Biochemist: The site on this AMIN domain protein from Bacteriovoracales poses a mixed chemical problem: its strands carry aromatic rings, which favor burial, among charged groups, which need water or a partner. Our starting point is a helical minibinder of 86 residues.

Target: MFNSKILVLFLSVLFLQVSNAQDLMSERIRKISDKKRSIYFKGGIFHSTNNVSGAVLKSIRHGYQPANGYERLVFDFDSATTPRVYGYKSEKNKKIFIDFFNTTIGNGIGSFGNSKYVDKVEFYPVGDESLSTEVILKSDYSIDIFYLTNPGRLVIDIKN

Starting binder: EREREREILDTYLDRYEHVEAFIRARDDDDDDDDDDDEDDEMLLFLARRLYKRLKKELGGNPKAVKKGKEAFMKVLRALRRRRRRR

Folding the sequences together gives this model.
Amino acid sequence: MFNSKILVLFLSVLFLQVSNAQDLMSERIRKISDKKRSIYFKGGIFHSTNNVSGAVLKSIRHGYQPANGYERLVFDFDSATTPRVYGYKSEKNKKIFIDFFNTTIGNGIGSFGNSKYVDKVEFYPVGDESLSTEVILKSDYSIDIFYLTNPGRLVIDIKN
Amino acid sequence: EREREREILDTYLDRYEHVEAFIRARDDDDDDDDDDDEDDEMLLFLARRLYKRLKKELGGNPKAVKKGKEAFMKVLRALRRRRRRR
């Protein structure tokens, strides 16, 4: 271990919050940057697609899979593809923030029911321009987010 | 009260920090891409919405709004740097 002056200098550099978040996210983004339309990163997704007509969120489903230890959360859309989305898990807030673009919420979104890892899901629609979504977690879990097509779906796998 | 307002502010600062980091990570990529304007417009729209919500929730606390505005401006500057490179 080096002397205390060197340790303090290293600790000062490491306390740059923006630097720590950038380092982890930057590494992952660079590893998958050749897929610019859909960028997967640890705990998040940026999905952009051309020529998006409006989408309607039709349903939200969940299921716990005890053999794998995952709970899968699915957002179902009425479109062939998943709408443009920026989503990520905030460790600080124990939430997943998901912003769907050109998306409205459908009338049939019922109660979420009992979930192993999710406390509740909140929706904040703004006209037909966007649907801001918050998934409130019971704890700070690991997640994996990806999309499927035909029909469009956003999938979040949540693991303790 | 002030404790609740601080928690709300911290949430917005966390969101802005994440968006800015994402923009910078893309900015460091040397790839030139015709779709970047659409991606940047999505992020600009999100940043503006966050600021509108922040002002609505914290408008009675000028210090908190000022801190949120600075975080918002950092995102705007990051997006302007990308636009100049393209």

Structural biologist: Every structure and outcome here is computed, not measured at the bench. Each mutant is compared with the parent, meaning the best design so far.

Biochemist: Take R15S+L43M. In the binder's first helix, Arg15 lies against target Phe97 and forms a salt bridge with Asp99; in the second, Leu43 touches target Phe46. How does predicted binding shift?

Structural biologist: Sharply downward, in the prediction, with no reliable pose. Serine has neither arginine's reach nor its charge, a plausible cause, though methionine may contribute.

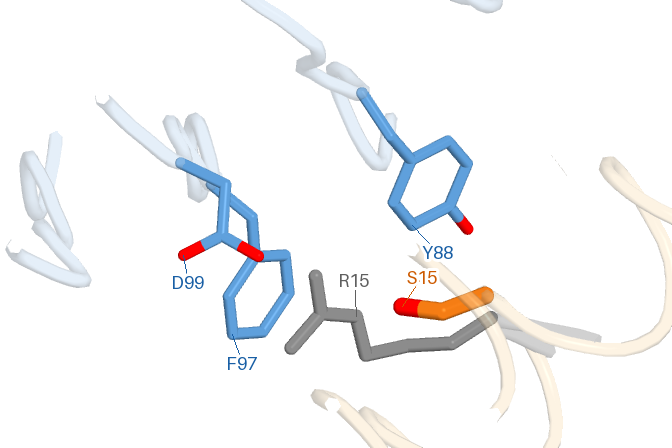
R15S beside target Tyr88, Phe97 and Asp99, with the old side chain gray, the new one orange and target residues blue. In every panel, a dashed line is a polar contact in that particular model; the description keeps to bonds found in a majority of the models.

Biochemist: Would A21I+F22V be expected to bind any differently? In the binder's first helix, Ala21 has no steady contact, while Phe22 nestles among target Phe41, Phe46 and Tyr86.

Structural biologist: Yes, far more weakly by prediction, and its placement is uncertain. Valine is probably too small to fill that aromatic cluster, though the isoleucine's role is unresolved.

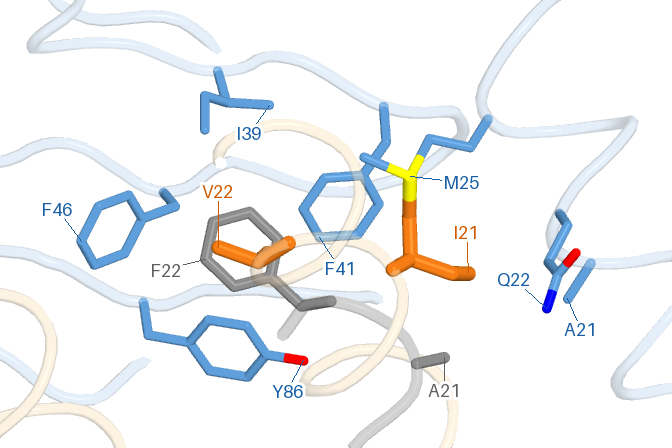
F22V and A21I, with target Ile39, Phe41, Phe46 and Tyr86.

Biochemist: Does T11V+D39R sacrifice modelled binding strength? Binder Thr11 hydrogen-bonds to target Asn93 and touches Phe97. Binder Asp39, in the second helix, pairs with target Arg37, hydrogen-bonds to Ser48 and touches Phe46.

Structural biologist: No, predicted strength is preserved, and the parent stays. The new residues keep only the Phe97 and Phe46 contacts. The pose shifts, however: binder Arg26 reaches target Ile39, binder Glu38 bonds to target Ser48, and binder Arg53 meets target Tyr124, perhaps compensating.

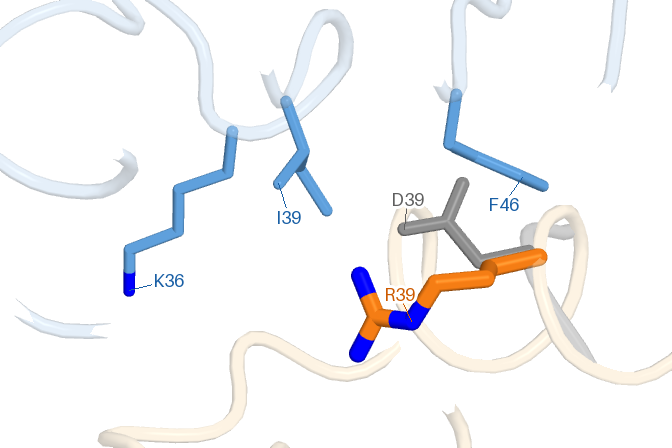
D39R near target Lys36, Ile39 and Phe46, with the old binder overlaid on the new pose.

Biochemist: Is E17D+D33E predicted to bind less or more avidly? Binder Glu17, in the first helix, has no regular partner; binder Asp33, in a loop, pairs with target Lys36.

Structural biologist: About equally avidly, as modelled. Neither new residue holds a contact, and binder Asp31 also loses its salt bridge to target Lys36, suggesting those loop pairings contribute little.

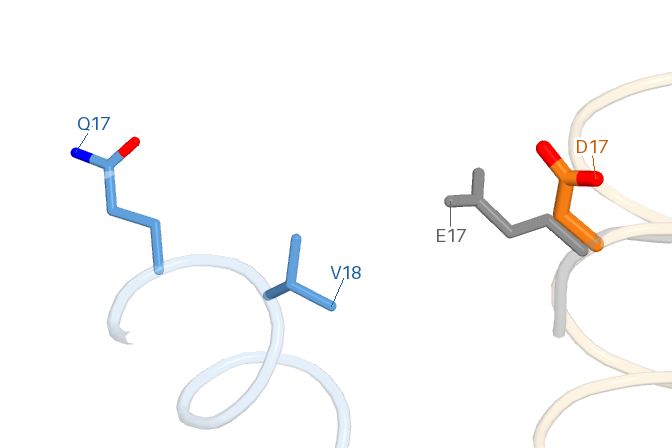
E17D, with target Gln17 and Val18.

Biochemist: True or false: E17F+H18V is predicted to make a weaker binder. Next to the unengaged Glu17, binder His18 rests against target Phe41, Tyr86 and Tyr88, hydrogen-bonding to Tyr86.

Structural biologist: True, it is predicted to be much weaker, with no convincing pose. Valine offers neither a flat ring nor a hydrogen-bonding group, which may matter more than the change at 17.

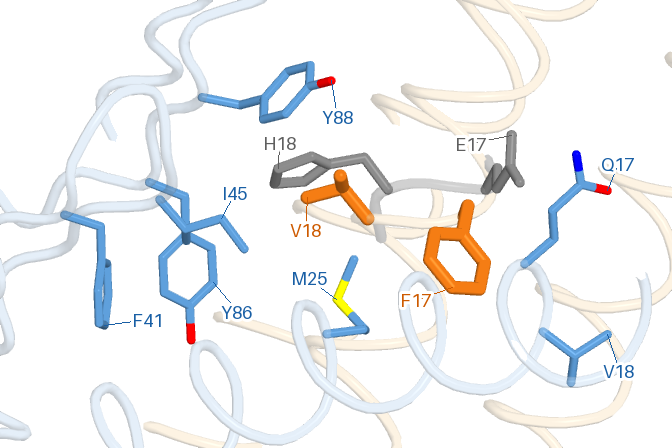
H18V and E17F, with target Phe41, Tyr86 and Tyr88.

Biochemist: Does H18W+R53H reduce computed binding? It puts a larger ring among those same aromatics, and replaces binder Arg53, the second helix's salt-bridge partner for target Glu134.

Structural biologist: Yes, predicted binding falls steeply, and no arrangement is trustworthy. Position 18 may need histidine's particular size and polarity, but a short, mostly neutral histidine at 53 could equally be responsible.

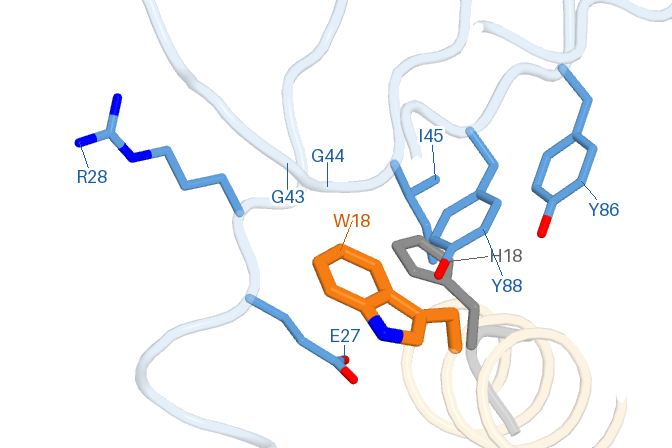
H18W, with target Ile45, Tyr86 and Tyr88.

Biochemist: How does modelled binding shift with M42L+F45K? In the binder's second helix, Met42 touches target Phe46, Arg84 and Phe101, and Phe45 touches target Phe101 and Glu129.

Structural biologist: Upward, in the prediction, and this becomes the parent. Leu42 keeps all three neighbors, Lys45 has no steady contact, and binder Arg53 gains target Tyr124. Leucine may fill the space with less flexibility to lose, while the ring at 45 looks dispensable. Neither mutation can take sole credit.

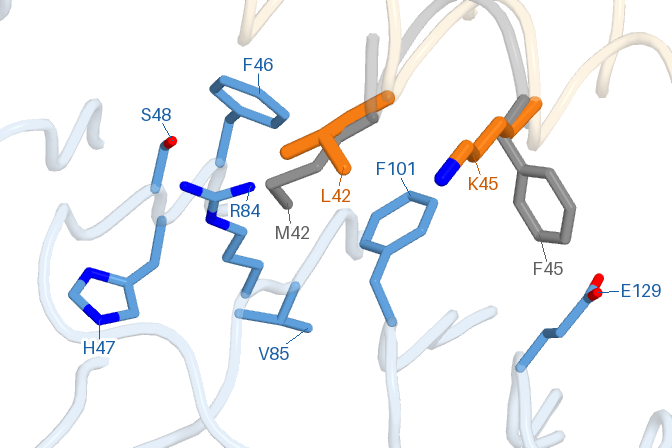
M42L and F45K, with target Phe46, Arg84, Phe101 and Glu129.

Biochemist: Would E38Q+L46A be predicted to bind differently from this parent? In the same helix, binder Glu38 pairs with target Arg84, and binder Leu46 covers target Tyr86, Asp99 and Phe101.

Structural biologist: Yes, it is expected to bind far more weakly. Gln38 manages a hydrogen bond in place of the salt bridge, and Ala46 reaches only Phe101. Binder Phe22 also loses target Ile39, and binder Leu42 loses target Phe46. A central cavity plausibly loosens the packing, though the lost charge may count too.

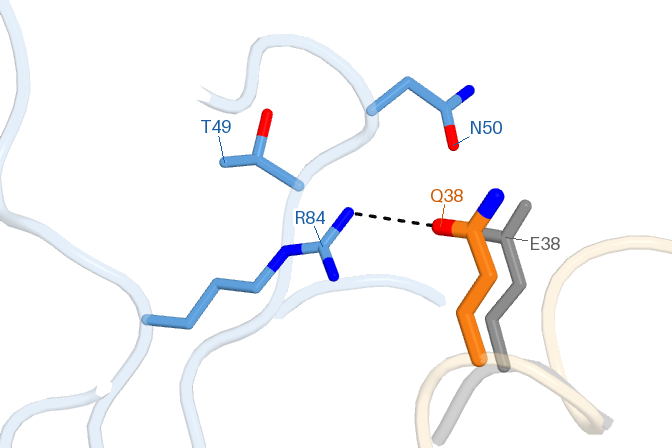
E38Q, with target Thr49, Asn50 and Arg84.

Biochemist: Does R15E+L42R sacrifice computed binding strength? Binder Arg15 pairs with target Asp99 beside Phe97, and binder Leu42 sits against target Phe46, Arg84 and Phe101.

Structural biologist: Yes, a great deal of predicted strength, and the pose is unresolved. Either mutation could bring like charges together: glutamate near target Asp99, arginine near target Arg84.

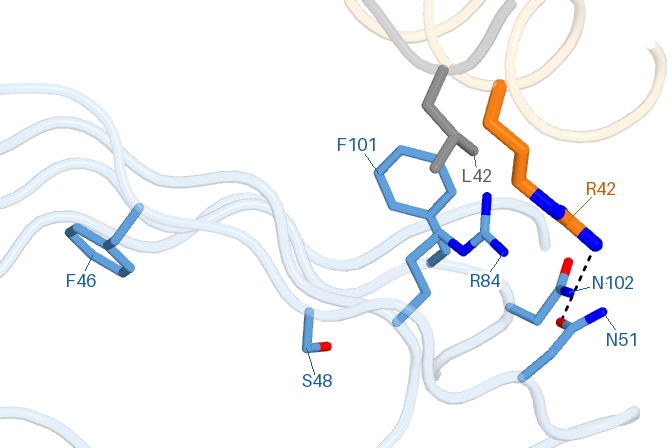
L42R, with target Phe46, Ser48, Arg84 and Phe101.

Biochemist: Is F22L+D29F expected to bind less or more avidly? Binder Phe22 now contacts target Met25, Ile39, Phe41, Phe46 and Tyr86; binder Asp29, farther along the first helix, only grazes target Arg30.

Structural biologist: Much less avidly, as computed, with no dependable placement. Leucine and valine have both fared badly at 22, hinting that a broad ring is needed, although each comes with a second mutation.

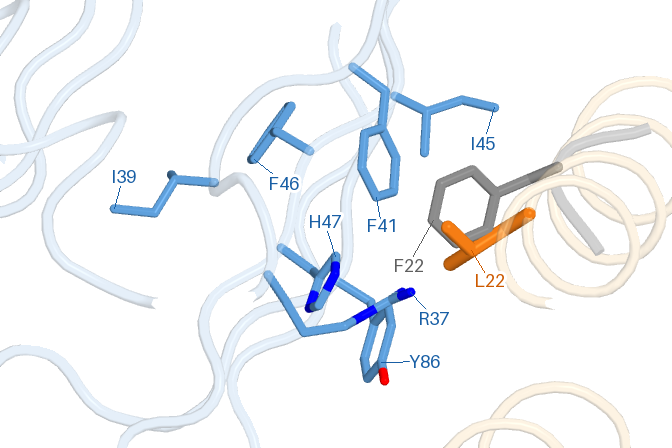
F22L, with target Ile39, Phe41, Phe46 and Tyr86.

Biochemist: True or false: R15V+V19Y weakens modelled binding. Binder Arg15 has its Phe97 and Asp99 partners on the target, and binder Val19, a turn away, touches target Tyr86.

Structural biologist: True, by a wide predicted margin, and the docking is doubtful. Valine cannot form the salt bridge, and tyrosine may crowd a space that suits a small residue.

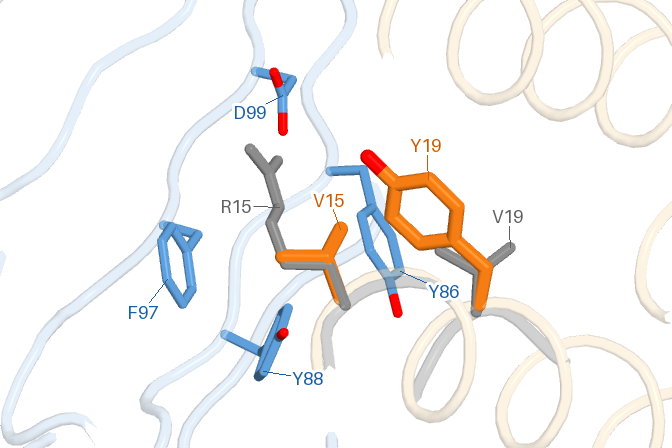
R15V and V19Y overlaid on the earlier design's pose, with target Tyr86, Tyr88, Phe97 and Asp99.

Biochemist: Does R15H+L42V reduce expected binding? Again the binder's Arg15 is replaced at target Phe97 and Asp99, and its Leu42 at target Phe46, Arg84 and Phe101.

Structural biologist: Yes, heavily in the prediction, leaving no credible pose. Histidine probably lacks the length and charge for Asp99, and valine may fall short of rings that leucine and methionine both reach.

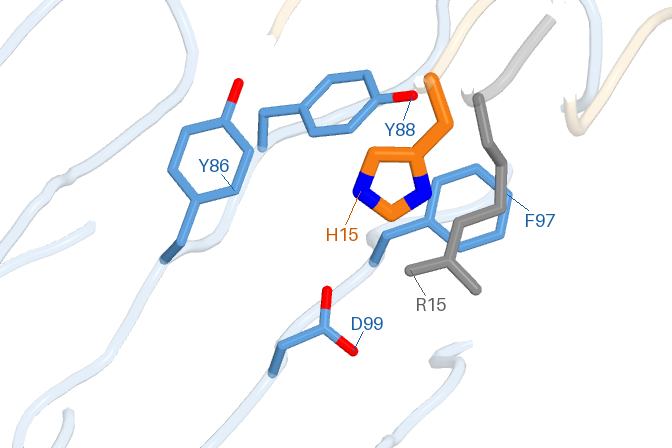
R15H, with target Tyr86, Tyr88, Phe97 and Asp99.

Biochemist: How does predicted binding shift with R49S+R84A? Binder Arg49, in the second helix, touches target Val126 and Ser130. The binder's own Arg84, in the third helix, has no steady contact.

Structural biologist: Upward, as modelled, giving a new parent. Ser49 just brushes target Val126, and Ala84 stays unengaged. Binder Lys52 now meets target Val126, binder His18 gains packing against target Tyr86, and binder Arg15 adds a salt bridge to target Glu134. Removing bulk at 49 may let the helices settle, though the two mutations aren't separated.

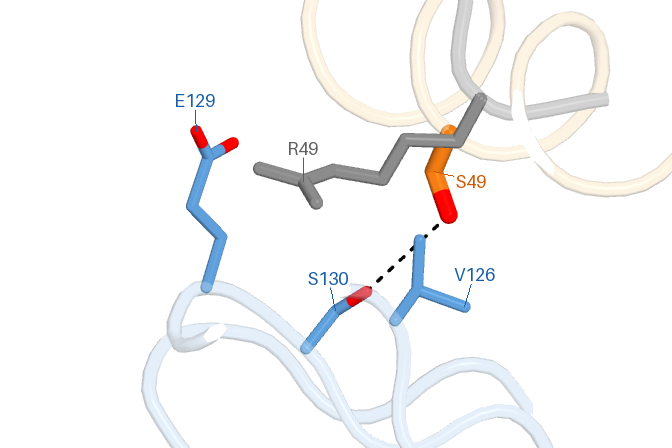
R49S, with target Val126, Glu129 and Ser130.

Biochemist: Would R15L+R53L be expected to bind any differently? Binder Arg15 now pairs with both target Asp99 and Glu134. Binder Arg53 shares Glu134, hydrogen-bonds to target Ser132 and lies along Tyr124 and Val126.

Structural biologist: Yes, far more weakly by prediction, without a well-defined pose. Leucines supply nonpolar surface but would leave those carboxylates unpaired, the likely trouble.

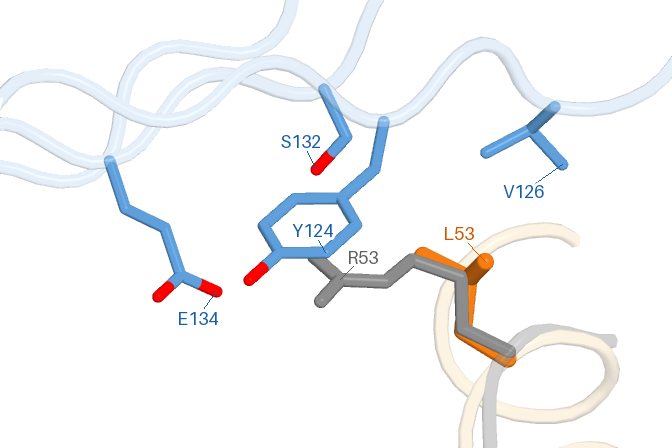
R53L overlaid on the earlier design's pose, with target Tyr124, Val126, Ser132 and Glu134.

Biochemist: Does Y51W+R83A sacrifice modelled binding strength? Neither binder Tyr51, in the second helix, nor binder Arg83, in the third, steadily touches the target.

Structural biologist: No, predicted strength holds, and the parent stays. The pose moves, but both positions remain out of contact, presumably why little changes.

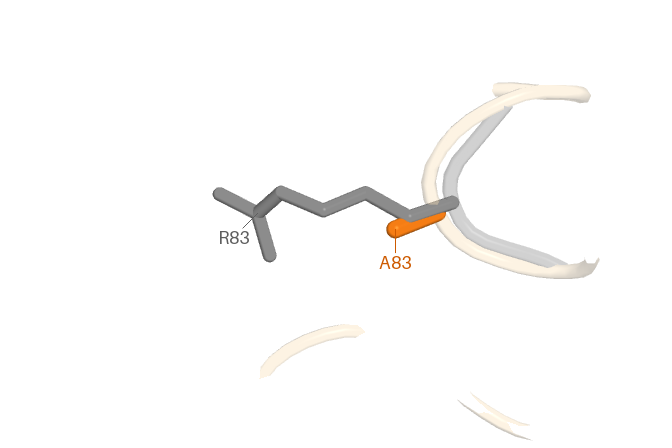
R83A, with the old binder overlaid on the new pose and no target residue close enough to draw.

Biochemist: Is D35E+L43M predicted to bind less or more avidly? In the binder's second helix, Asp35 pairs with target Arg37, and Leu43 touches target Phe46 and Tyr86.

Structural biologist: Less avidly, in the prediction. Met43 keeps both neighbors, while Glu35 touches Arg37 without the salt bridge. The pose shifts: binder Glu38 pairs with target Arg84, but binder His18 loses packing against target Tyr86, and binder Lys52 leaves target Val126. The altered side-chain shapes may nudge the helices out of register.

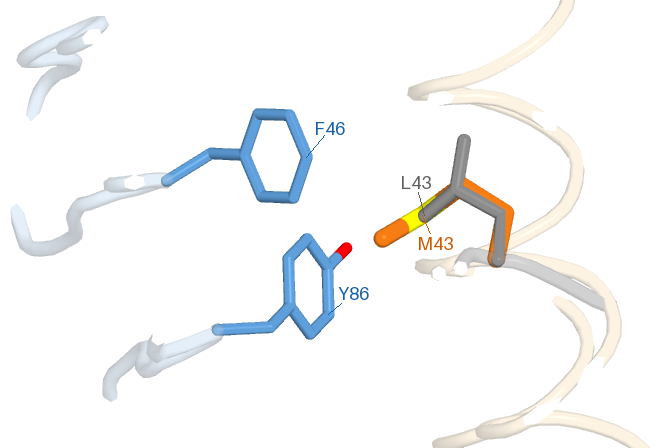
L43M near target Phe46 and Tyr86, with the old binder overlaid on the new pose.

Biochemist: Which design is best overall?

Structural biologist: The one carrying M42L+F45K+R49S+R84A. It is predicted to bind far better than the starting design, with a confidently modelled interface.

Final binder: EREREREILDTYLDRYEHVEAFIRARDDDDDDDDDDDEDDELLLKLARSLYKRLKKELGGNPKAVKKGKEAFMKVLRALRRRRARR

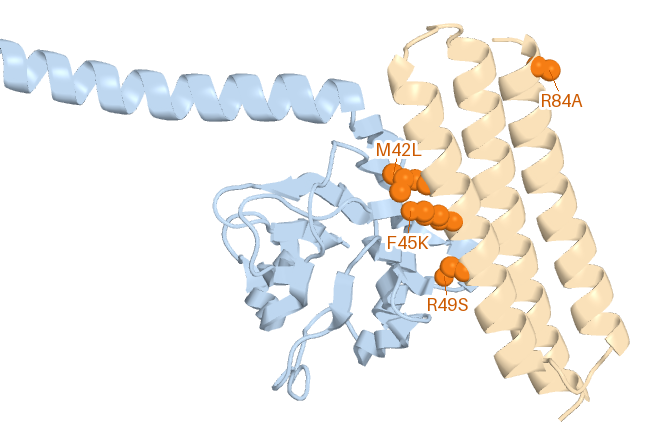
The final complex, with the target pale blue, the binder pale orange and side chains that differ from the start as orange spheres.

Biochemist: So what does this target want from a binder?

Structural biologist: The predictions favor close packing over its aromatics, flanked by matched charges, though paired mutations make each assignment an inference. The binder's first helix supplies histidine at 18, a small nonpolar residue at 19 and phenylalanine at 22, around target Tyr86. Its second supplies leucines at 42, 43 and 46, across target Phe46, Tyr86 and Phe101.

Long, positive side chains are favored at binder positions 15 and 53, facing target Asp99 and Glu134; every mutant replacing either arginine is predicted to bind much worse. Aspartate at binder 35 suits target Arg37. Binder position 45 needs no ring and 49 can be small, while 11, 33, 39, 51 and 83 tolerate the changes tried.

The predictions argue against shrinking the binder's core residues, enlarging 18 or 19, putting a positive charge at 42, or leaving the target's acidic pair without its arginines.